A proline set in one of the target's strands, with an arginine and a glutamate just before it and a leucine and a valine just after, marks the site this minibinder covers. The target is a DUF6879 domain-containing protein from Amycolatopsis. Every statement about binding here is inferred from predicted structures, and nothing has been measured.

Target sequence: MQQVEESEEAGSELSSPTEYLDLMSFKRTSFRLQLLQTYRVRSERAAFEQFIREGTYDVPLDDPRLARQREHLCGGRVLQRVQVVVPPVSDYLRFSFGYFRHFAEAGEDIRILEASRYSAIGLPDHDFVLLDDEVVIKLRHSSEDGQPTSREPLVNVDVAKFRGYRDRALEAAIPFDEYVARLSN

Starting binder: VAEEDEEEEEERRRLKRMLIILQAMMEQLAGFDYDSLGPEERKEFIEEIERLIEQYREVREELFRFQ

Predicted structure:
């Protein structure tokens, strides 16, 4: 008796309208600040459930997020990300670190900011994306489960303030590979 | 005065960049098959596209003032 495996669809679930997907229209740089320890992202649901069930999830070589990221990097764009971490590392972040490993290996500048340092350096209390030093997109999530609820470009914004937030976050954070190496497991 | 002109030119470039980003975000949403979305996702889609359209108009109006 041969069982047809349908679990291979885990990483191909549809995105939600409020989920931020990397845009192909920025020219040079993208910076993202991530504050939550858990994000409930529709496109990740099956993959995360597999991770919880099996203790691991192998990111497919043709994963759409990895493909978009590689396209940006091949185009000469700079991708940066700071993830705030509250120890102990959550189940979601352990899952997300599997993606981070691939992103960092491909050339994305991913750094980890410990929550105590985040609290000390005056960063905003929401996620945001800064594109090309010029465009700020505020990202909102449900406080209950981290589900994306909006992606709001800010028209009337002090952009220099957000450049400052990016610079402080990057300076205070450590490279992802260094952070993971410090974890004894 | 000359410094104010440079600040206005920088803001004009930023607003033009913003229109490109807003267009790209609306194009991503246009890729959804609305009829295949559940009730909650349809509400999210409508709210998101309405906000983007309003912001696009706001930026266009602001740019027009630089004309």
């Amino acid at each position: 008796m041969q069982q047809v495996e349908e679990s291979e669809e885990a990483g191909s679930e549809l995105s939600s309208p409020t989920e931020y997907l990397d845009l192909m229209s920025f020219k040079r740089t993208s910076f993202r600040l991530q504050l939550l320890q858990t994000y409930r992202v529709r496109s990740e649901r099956a993959a995360f459930e597999q991770f919880i069930r099996e203790g691991t999830y192998d990111v497919p070589l043709d994963d759409p997020r990895l493909a978009r990221q590689r396209e940006h990097l091949c185009g000469g764009r700079v991708l940066q990300r700071v993830q705030v971490v509250v120890p102990p590392v959550s189940d979601y972040l352990r899952f997300s670190f599997g993606y981070f490993r691939h992103f960092a290996e491909a050339g994305e500048d991913i750094r980890i900011l410990e929550a105590s340092r985040y609290s000390a350096i005056g960063l905003p209390d929401h996620d945001f994306v800064l594109l090309d030093d010029e465009v700020v997109i505020k990202l909102r999530h449900s406080s209950e489960d981290g589900q994306p609820t909006s992606r709001e470009p800010l028209v009337n914004v002090d952009v220099a303030k957000f450049r400052g937030y990016r610079d402080r976050a990057l300076e205070a954070a450590i490279p992802f590979d260094e952070y993971v190496a410090r974890l004894s497991n | 005065v000359a410094e104010e002109d440079e600040e206005e030119e920088e803001e004009r470039r930023r607003l033009k960049r913003m229109l490109i980003i807003l267009q790209a975000m609306m194009e991503q949403l246009a890729g959804f098959d609305y009829d295949s979305l559940g009730p909650e996702e349809r509400k999210e889609f409508i709210e998101e596209i309405e906000r983007l359209i309003e912001q696009y108009r706001e930026v266009r109006e602001e740019l027009f003032r630089f004309q």

That proline is the target's Pro153. The binder lays two helices over it, bringing Met18, Leu22, Met25 and Leu52 into contact. To one side, binder Ile21 rests on target Leu131 and Val135. To the other, binder Leu29, Phe32 and Phe45 gather around target Pro17. Each mutant carries several binder swaps and is compared with the incumbent, the best design so far.

Swapping Glu41 to Ala, Glu48 to Val and Arg51 to Leu seems to hurt predicted binding badly. In the incumbent's second helix, the glutamates form salt bridges with target Arg42 and Arg151, while Arg51 lies against target Glu152. The mutant has no reliable pose, perhaps because nonpolar side chains cannot answer these charges.

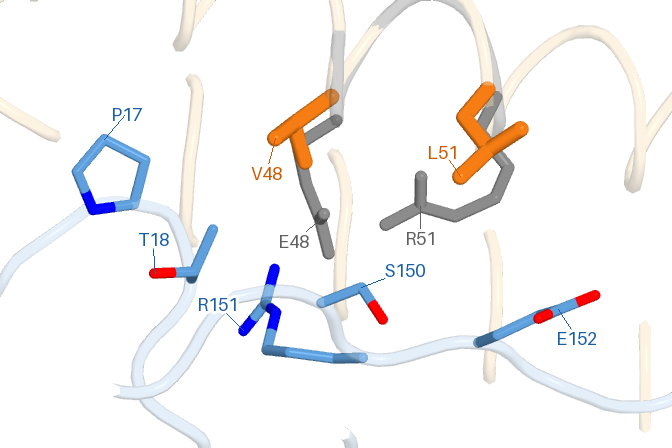
Glu48 to Val and Arg51 to Leu, overlaid on the earlier pose near target Arg151 and Glu152, with old side chains gray, new ones orange and target residues blue. In every panel, a dashed line is a polar contact in that particular model; some don't hold up in repeat predictions, and the text doesn't count them.

The next mutant combines Arg17 to Gln, Glu41 to Ala and Glu58 to Tyr, and the computed verdict is a severely impaired binder. Gln17, in the first helix, reduces the salt bridge with target Asp132 to a hydrogen bond, and Ala41 gives up the bridge to target Arg42. Tyr58 keeps the old contacts with target Val155 and Asn156, so the lost charge pairs are the likelier cause.

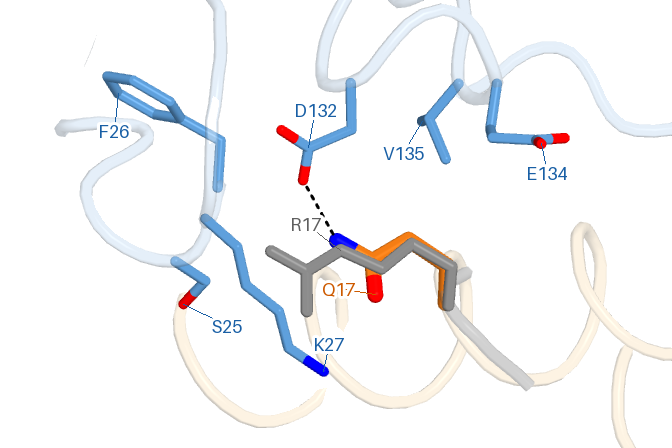
Arg17 to Gln beside target Ser25, Lys27, Asp132 and Val135.

If Met18 to Tyr, Gln28 to Trp and Glu48 to Tyr are introduced, predicted binding falls steeply. Met18 had nestled among target Val135, Pro153, Leu154 and Val155, while Gln28 and Glu48 made polar links to target Arg151. Rigid rings may fit poorly where flexible chains sat, though no trustworthy pose emerges to show it.

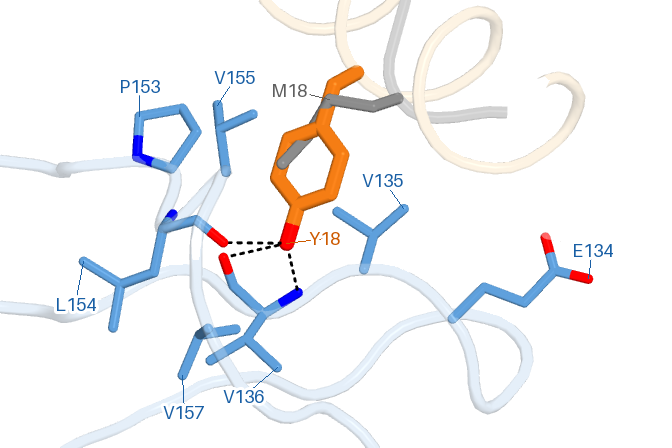
Met18 to Tyr among target Val135, Pro153, Leu154 and Val155.

Evaluated together, Phe32 to Tyr, Glu48 to Asn and Leu52 to His do great harm to modelled binding. Tyr32, in the loop between the helices, holds target Pro17 but leaves Ser15 and Ser16. Asn48 loses the bridge to target Arg151, and His52 only grazes target Pro153. The more polar trio appears to sit less snugly.

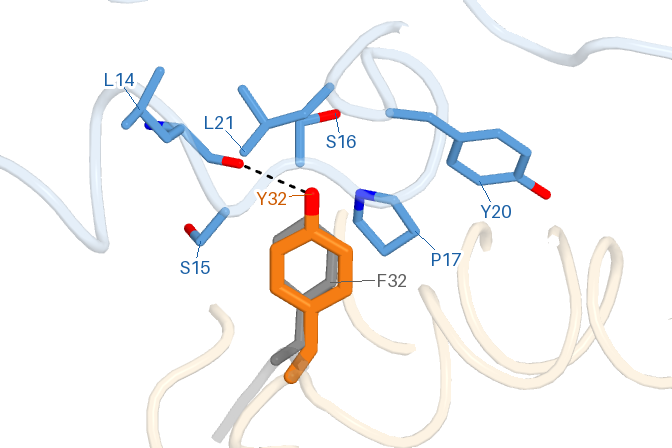
Phe32 to Tyr near target Ser15, Ser16 and Pro17.

With Leu22 to Ile, Phe32 to Leu and Glu41 to Asp, the binder is predicted to engage the target more strongly than the incumbent does. Ile22 still touches target Pro153, Leu32 keeps target Pro17 while releasing the neighboring serines, and Asp41 preserves the bridge to target Arg42. Each swap retains its chemical character, but the contacts do not explain the gain, and binder Glu48 even loses its bridge to target Arg151. All three swaps carry forward in the new incumbent.

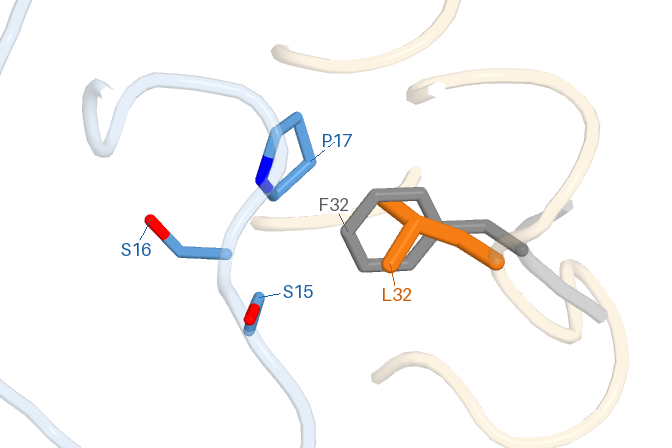
Phe32 to Leu near target Ser15, Ser16 and Pro17.

The binder is next altered by Arg14 to Ser, Arg17 to Lys and Gln28 to Phe, and its predicted grip loosens greatly, leaving no dependable pose. In the incumbent, Arg14 hydrogen-bonds to the backbone of target Val155, Arg17 pairs with target Asp132 and Glu134, and Gln28 bonds to the backbone of target Leu21 and Asp22. Lysine keeps the charge, but serine lacks the reach and phenylalanine the polar groups.

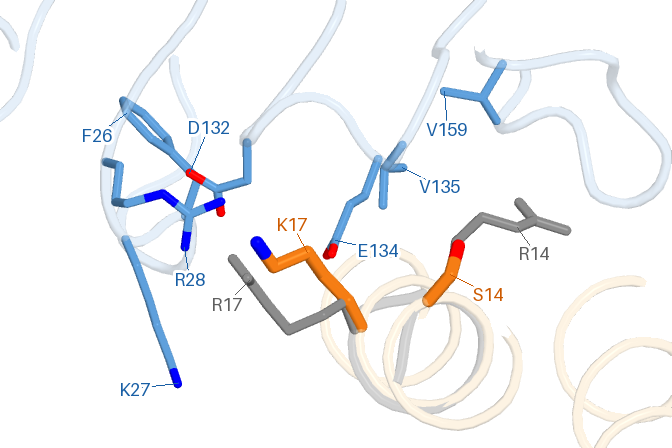
Arg14 to Ser and Arg17 to Lys, overlaid on the earlier pose near target Asp132, Glu134 and Val159.

Changing Glu10 to Asp, Ile21 to Lys and Glu58 to Lys seems very damaging in the model, which cannot place the mutant with confidence. Glu10 had only brushed target Arg163, and Glu58 lay on target Val155. Suspicion falls mostly on Lys21, which puts a charge where isoleucine met target Leu23, Leu131 and Val135.

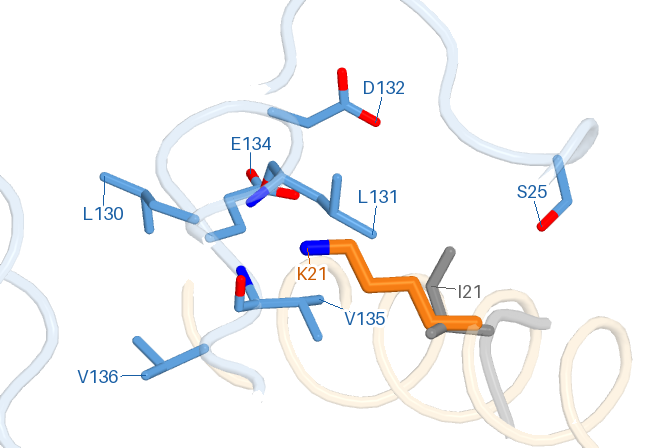
Ile21 to Lys, overlaid on the earlier pose near target Leu131 and Val135.

For Leu29 to Trp, Arg51 to Glu and Gln55 to Leu, the predicted verdict is a much poorer binder, again without a settled pose. Tryptophan may crowd target Pro17, where Leu29 sat. Glu51 would face the like charge of target Glu152, and Leu55 cannot repeat glutamine's hydrogen bond to the backbone of target Pro153.

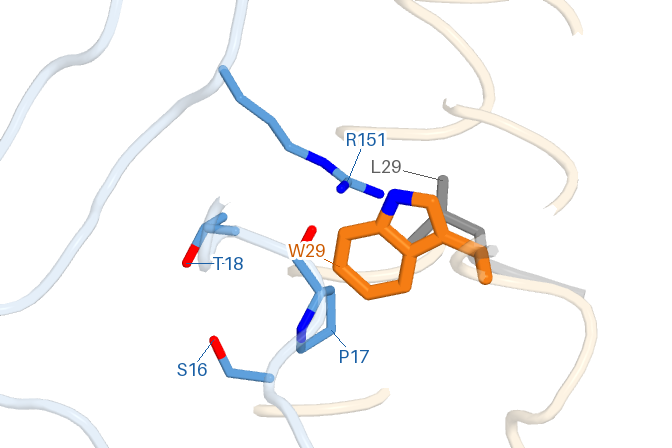
Leu29 to Trp, overlaid on the earlier pose beside target Pro17 and Thr18.

If Ser36 to Ile, Asp41 to Arg and Glu44 to Leu go in, the expected result is a large impairment. Loop position 36 has little target contact either way. Arg41 replaces the salt bridge to target Arg42 with a probably repulsive pairing of positive charges. Leu44 leaves target Pro17 and Thr18, and binder Leu32 also slips off that proline.

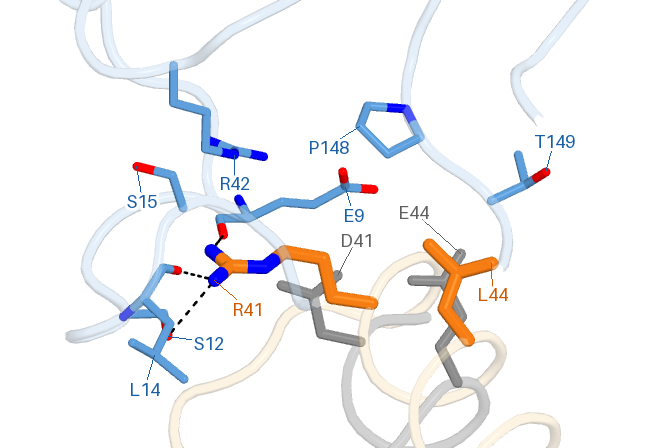
Asp41 to Arg and Glu44 to Leu near target Arg42, Pro148 and Thr149.

Binding is computed for Arg14 to Asn, Met18 to Phe and Ser36 to Trp, which together hurt it sharply and yield no convincing pose. Ser36 had no lasting contact to lose. Asparagine may fall short of the target Val155 backbone, and phenylalanine, like tyrosine earlier, may be too stiff for the hollow that Met18 fills.

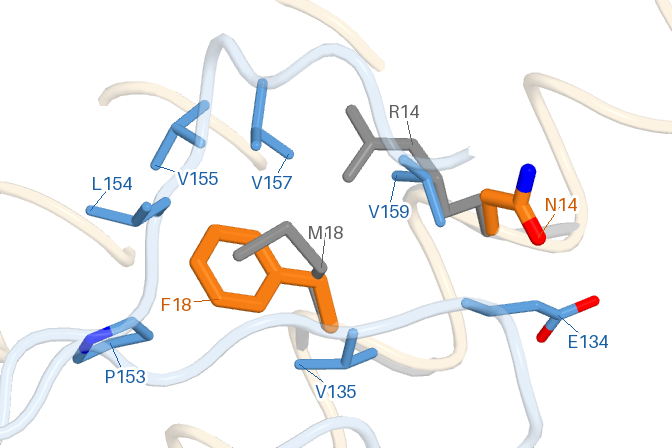
Arg14 to Asn and Met18 to Phe, overlaid on the earlier pose near target Glu134, Val135 and Val155.

The mutant with Arg17 to Ala, Glu48 to Gln and Gln55 to Lys is predicted to engage far less strongly than the incumbent. Ala17 cannot pair with target Asp132 or Glu134. Glu48 had rested on target Thr18, and Gln55 had bonded to the backbone of target Pro153. With no reliable pose, the blame cannot be divided.

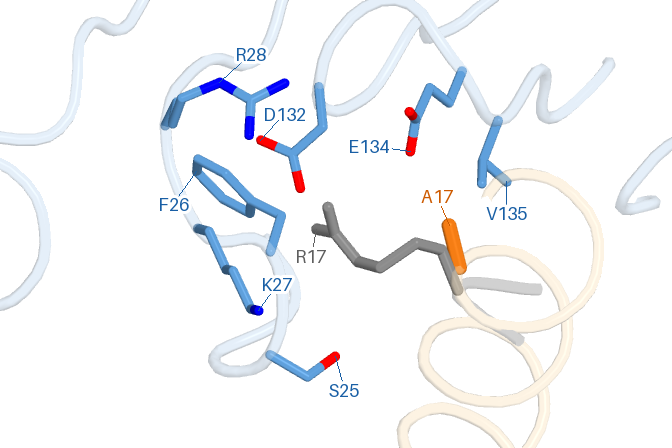
Arg17 to Ala, overlaid on the earlier pose near target Lys27, Asp132 and Glu134.

Ile22 to Arg, Gln28 to Met and Glu48 to Thr greatly loosen the modelled grip, and the pose becomes uncertain. Arginine brings charge to a nonpolar contact with target Pro153, methionine forfeits glutamine's bonds to the target backbone, and threonine shortens the side chain that reached target Thr18. Any of these could contribute.

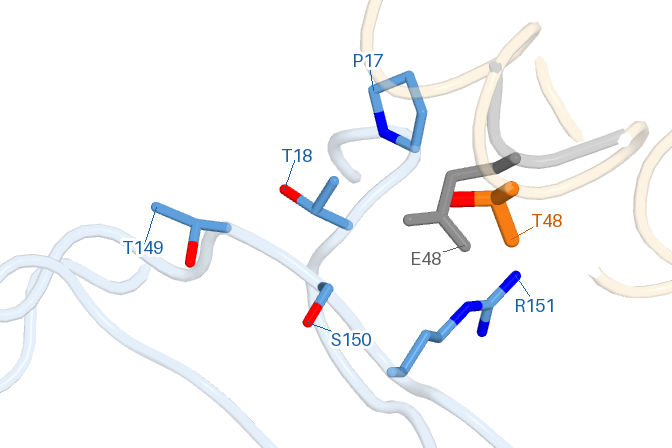
Glu48 to Thr, overlaid on the earlier pose near target Thr18 and Arg151.

Swapping Arg17 to His, Gln28 to Phe and Gln55 to Ile seems to cost a great deal of predicted binding, with no secure placement. Short, mostly neutral histidine is a doubtful partner for target Asp132 and Glu134. Neither nonpolar replacement can supply the glutamines' hydrogen bonds to the target backbone.

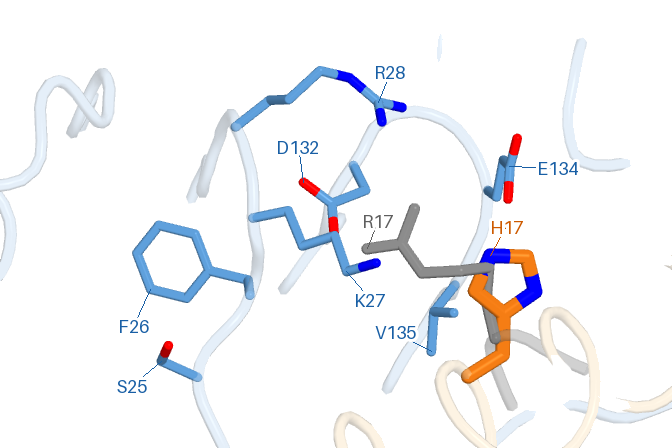
Arg17 to His near target Lys27, Asp132 and Glu134.

For Arg14 to Met, Leu32 to Met and Glu48 to Asp, the computed verdict is a heavily impaired binder with no clear pose. Met32 could plausibly still cover target Pro17. Met14, however, lacks arginine's charge near target Glu134 and its bond to target Val155, while Asp48 has less reach toward target Thr18.

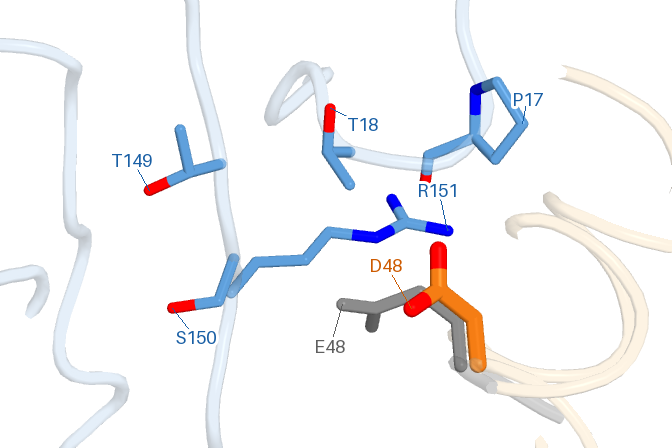
Glu48 to Asp, overlaid on the earlier pose near target Thr18 and Arg151.

If Ile20 to Glu, Gln55 to Lys and Val59 to Ala are introduced, predicted binding improves. Ile20 had hardly reached target Ser25, whereas Glu20 forms a salt bridge with target Lys27. Lys55 trades its predecessor's backbone hydrogen bond for a bridge to target Glu152, still lying along Pro153 and Val155, and Ala59 keeps contact with that valine. The new charge pairs plausibly explain the gain, although neither is tested alone. Lys55 also appeared in a mutant that fared badly, so its companions matter. This mutant becomes the incumbent, with all three swaps retained.

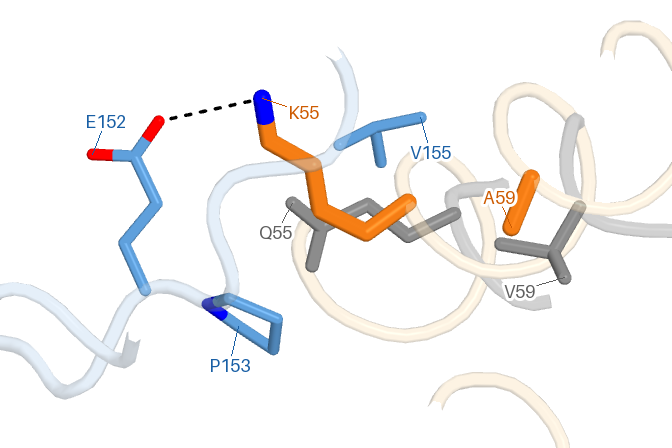
Gln55 to Lys and Val59 to Ala beside target Glu152, Pro153 and Val155.

Evaluated as a set, Arg14 to Thr, Leu52 to His and Glu62 to Ala hurt predicted binding. Thr14 scarcely reaches target Glu134 and loses the bond to target Val155, while Ala62 gives up only a glancing contact. His52 stays on target Pro153 and gains a bond to the backbone of target Arg151, but binder Met25 leaves the proline. The losses apparently outweigh that new bond.

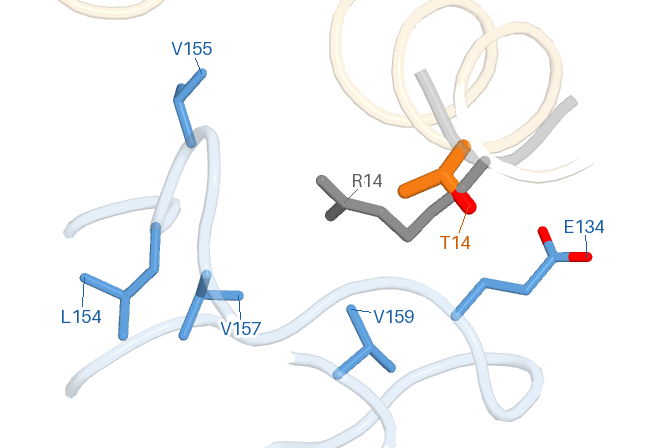
Arg14 to Thr near target Glu134, Val155 and Val159.

With Met25 to Glu, Glu44 to Met and Glu48 to Asp, the binder is expected to engage far more weakly than the incumbent, and it has no credible pose. Glu25 would put a charge against target Leu21, Ile137 and Pro153. Met44 gives up hydrogen bonds to target Ser16 and Thr18, and Asp48 may be too short to bond to both target Thr18 and the Arg151 backbone.

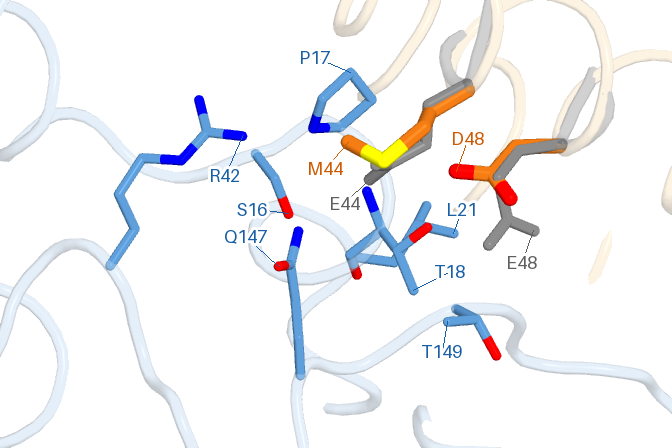
Glu44 to Met and Glu48 to Asp, overlaid on the earlier pose near target Ser16, Pro17 and Thr18.

The best design overall carries Ile20 to Glu, Leu22 to Ile, Phe32 to Leu, Glu41 to Asp, Gln55 to Lys and Val59 to Ala. It is predicted to bind far better than the starting binder, with a confidently modelled interface.

Final binder: VAEEDEEEEEERRRLKRMLEIIQAMMEQLAGLDYDSLGPEDRKEFIEEIERLIEKYREAREELFRFQ

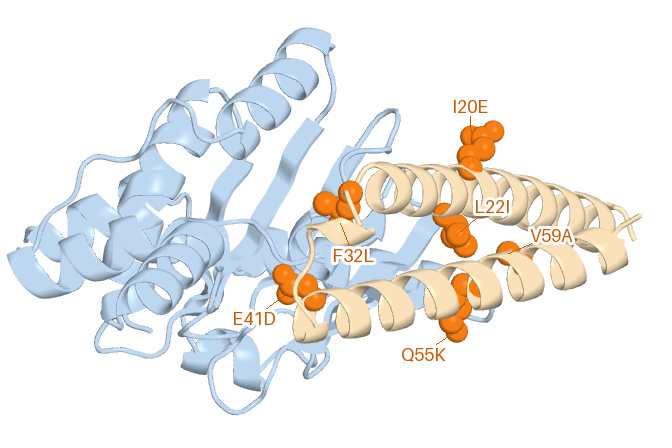
The whole final complex, with the target pale blue, the binder pale orange and side chains that differ from the start as orange spheres.

The predictions favor a nonpolar center of moderately sized side chains. Binder Met18 and Ile21 cover target Val135, binder Ile22, Met25 and Leu52 cover target Pro153, and binder Leu29, Leu32 and Phe45 surround target Pro17. Around this center they favor matched charges, with binder Arg17 at target Asp132, Glu20 at target Lys27, Asp41 at target Arg42 and Lys55 at target Glu152. They also favor long polar side chains: binder Arg14 and Gln28 for hydrogen bonds to the target backbone, and binder Glu44 and Glu48 for target Thr18.

They disfavor charges at binder positions 21, 22 and 25, large rings at 18, 28 and 29, a positive charge facing target Arg42, and replacement of Arg14, Arg17 or Glu48. Since every swap came with others, these preferences are inferred from combinations, and no single residue's contribution is established.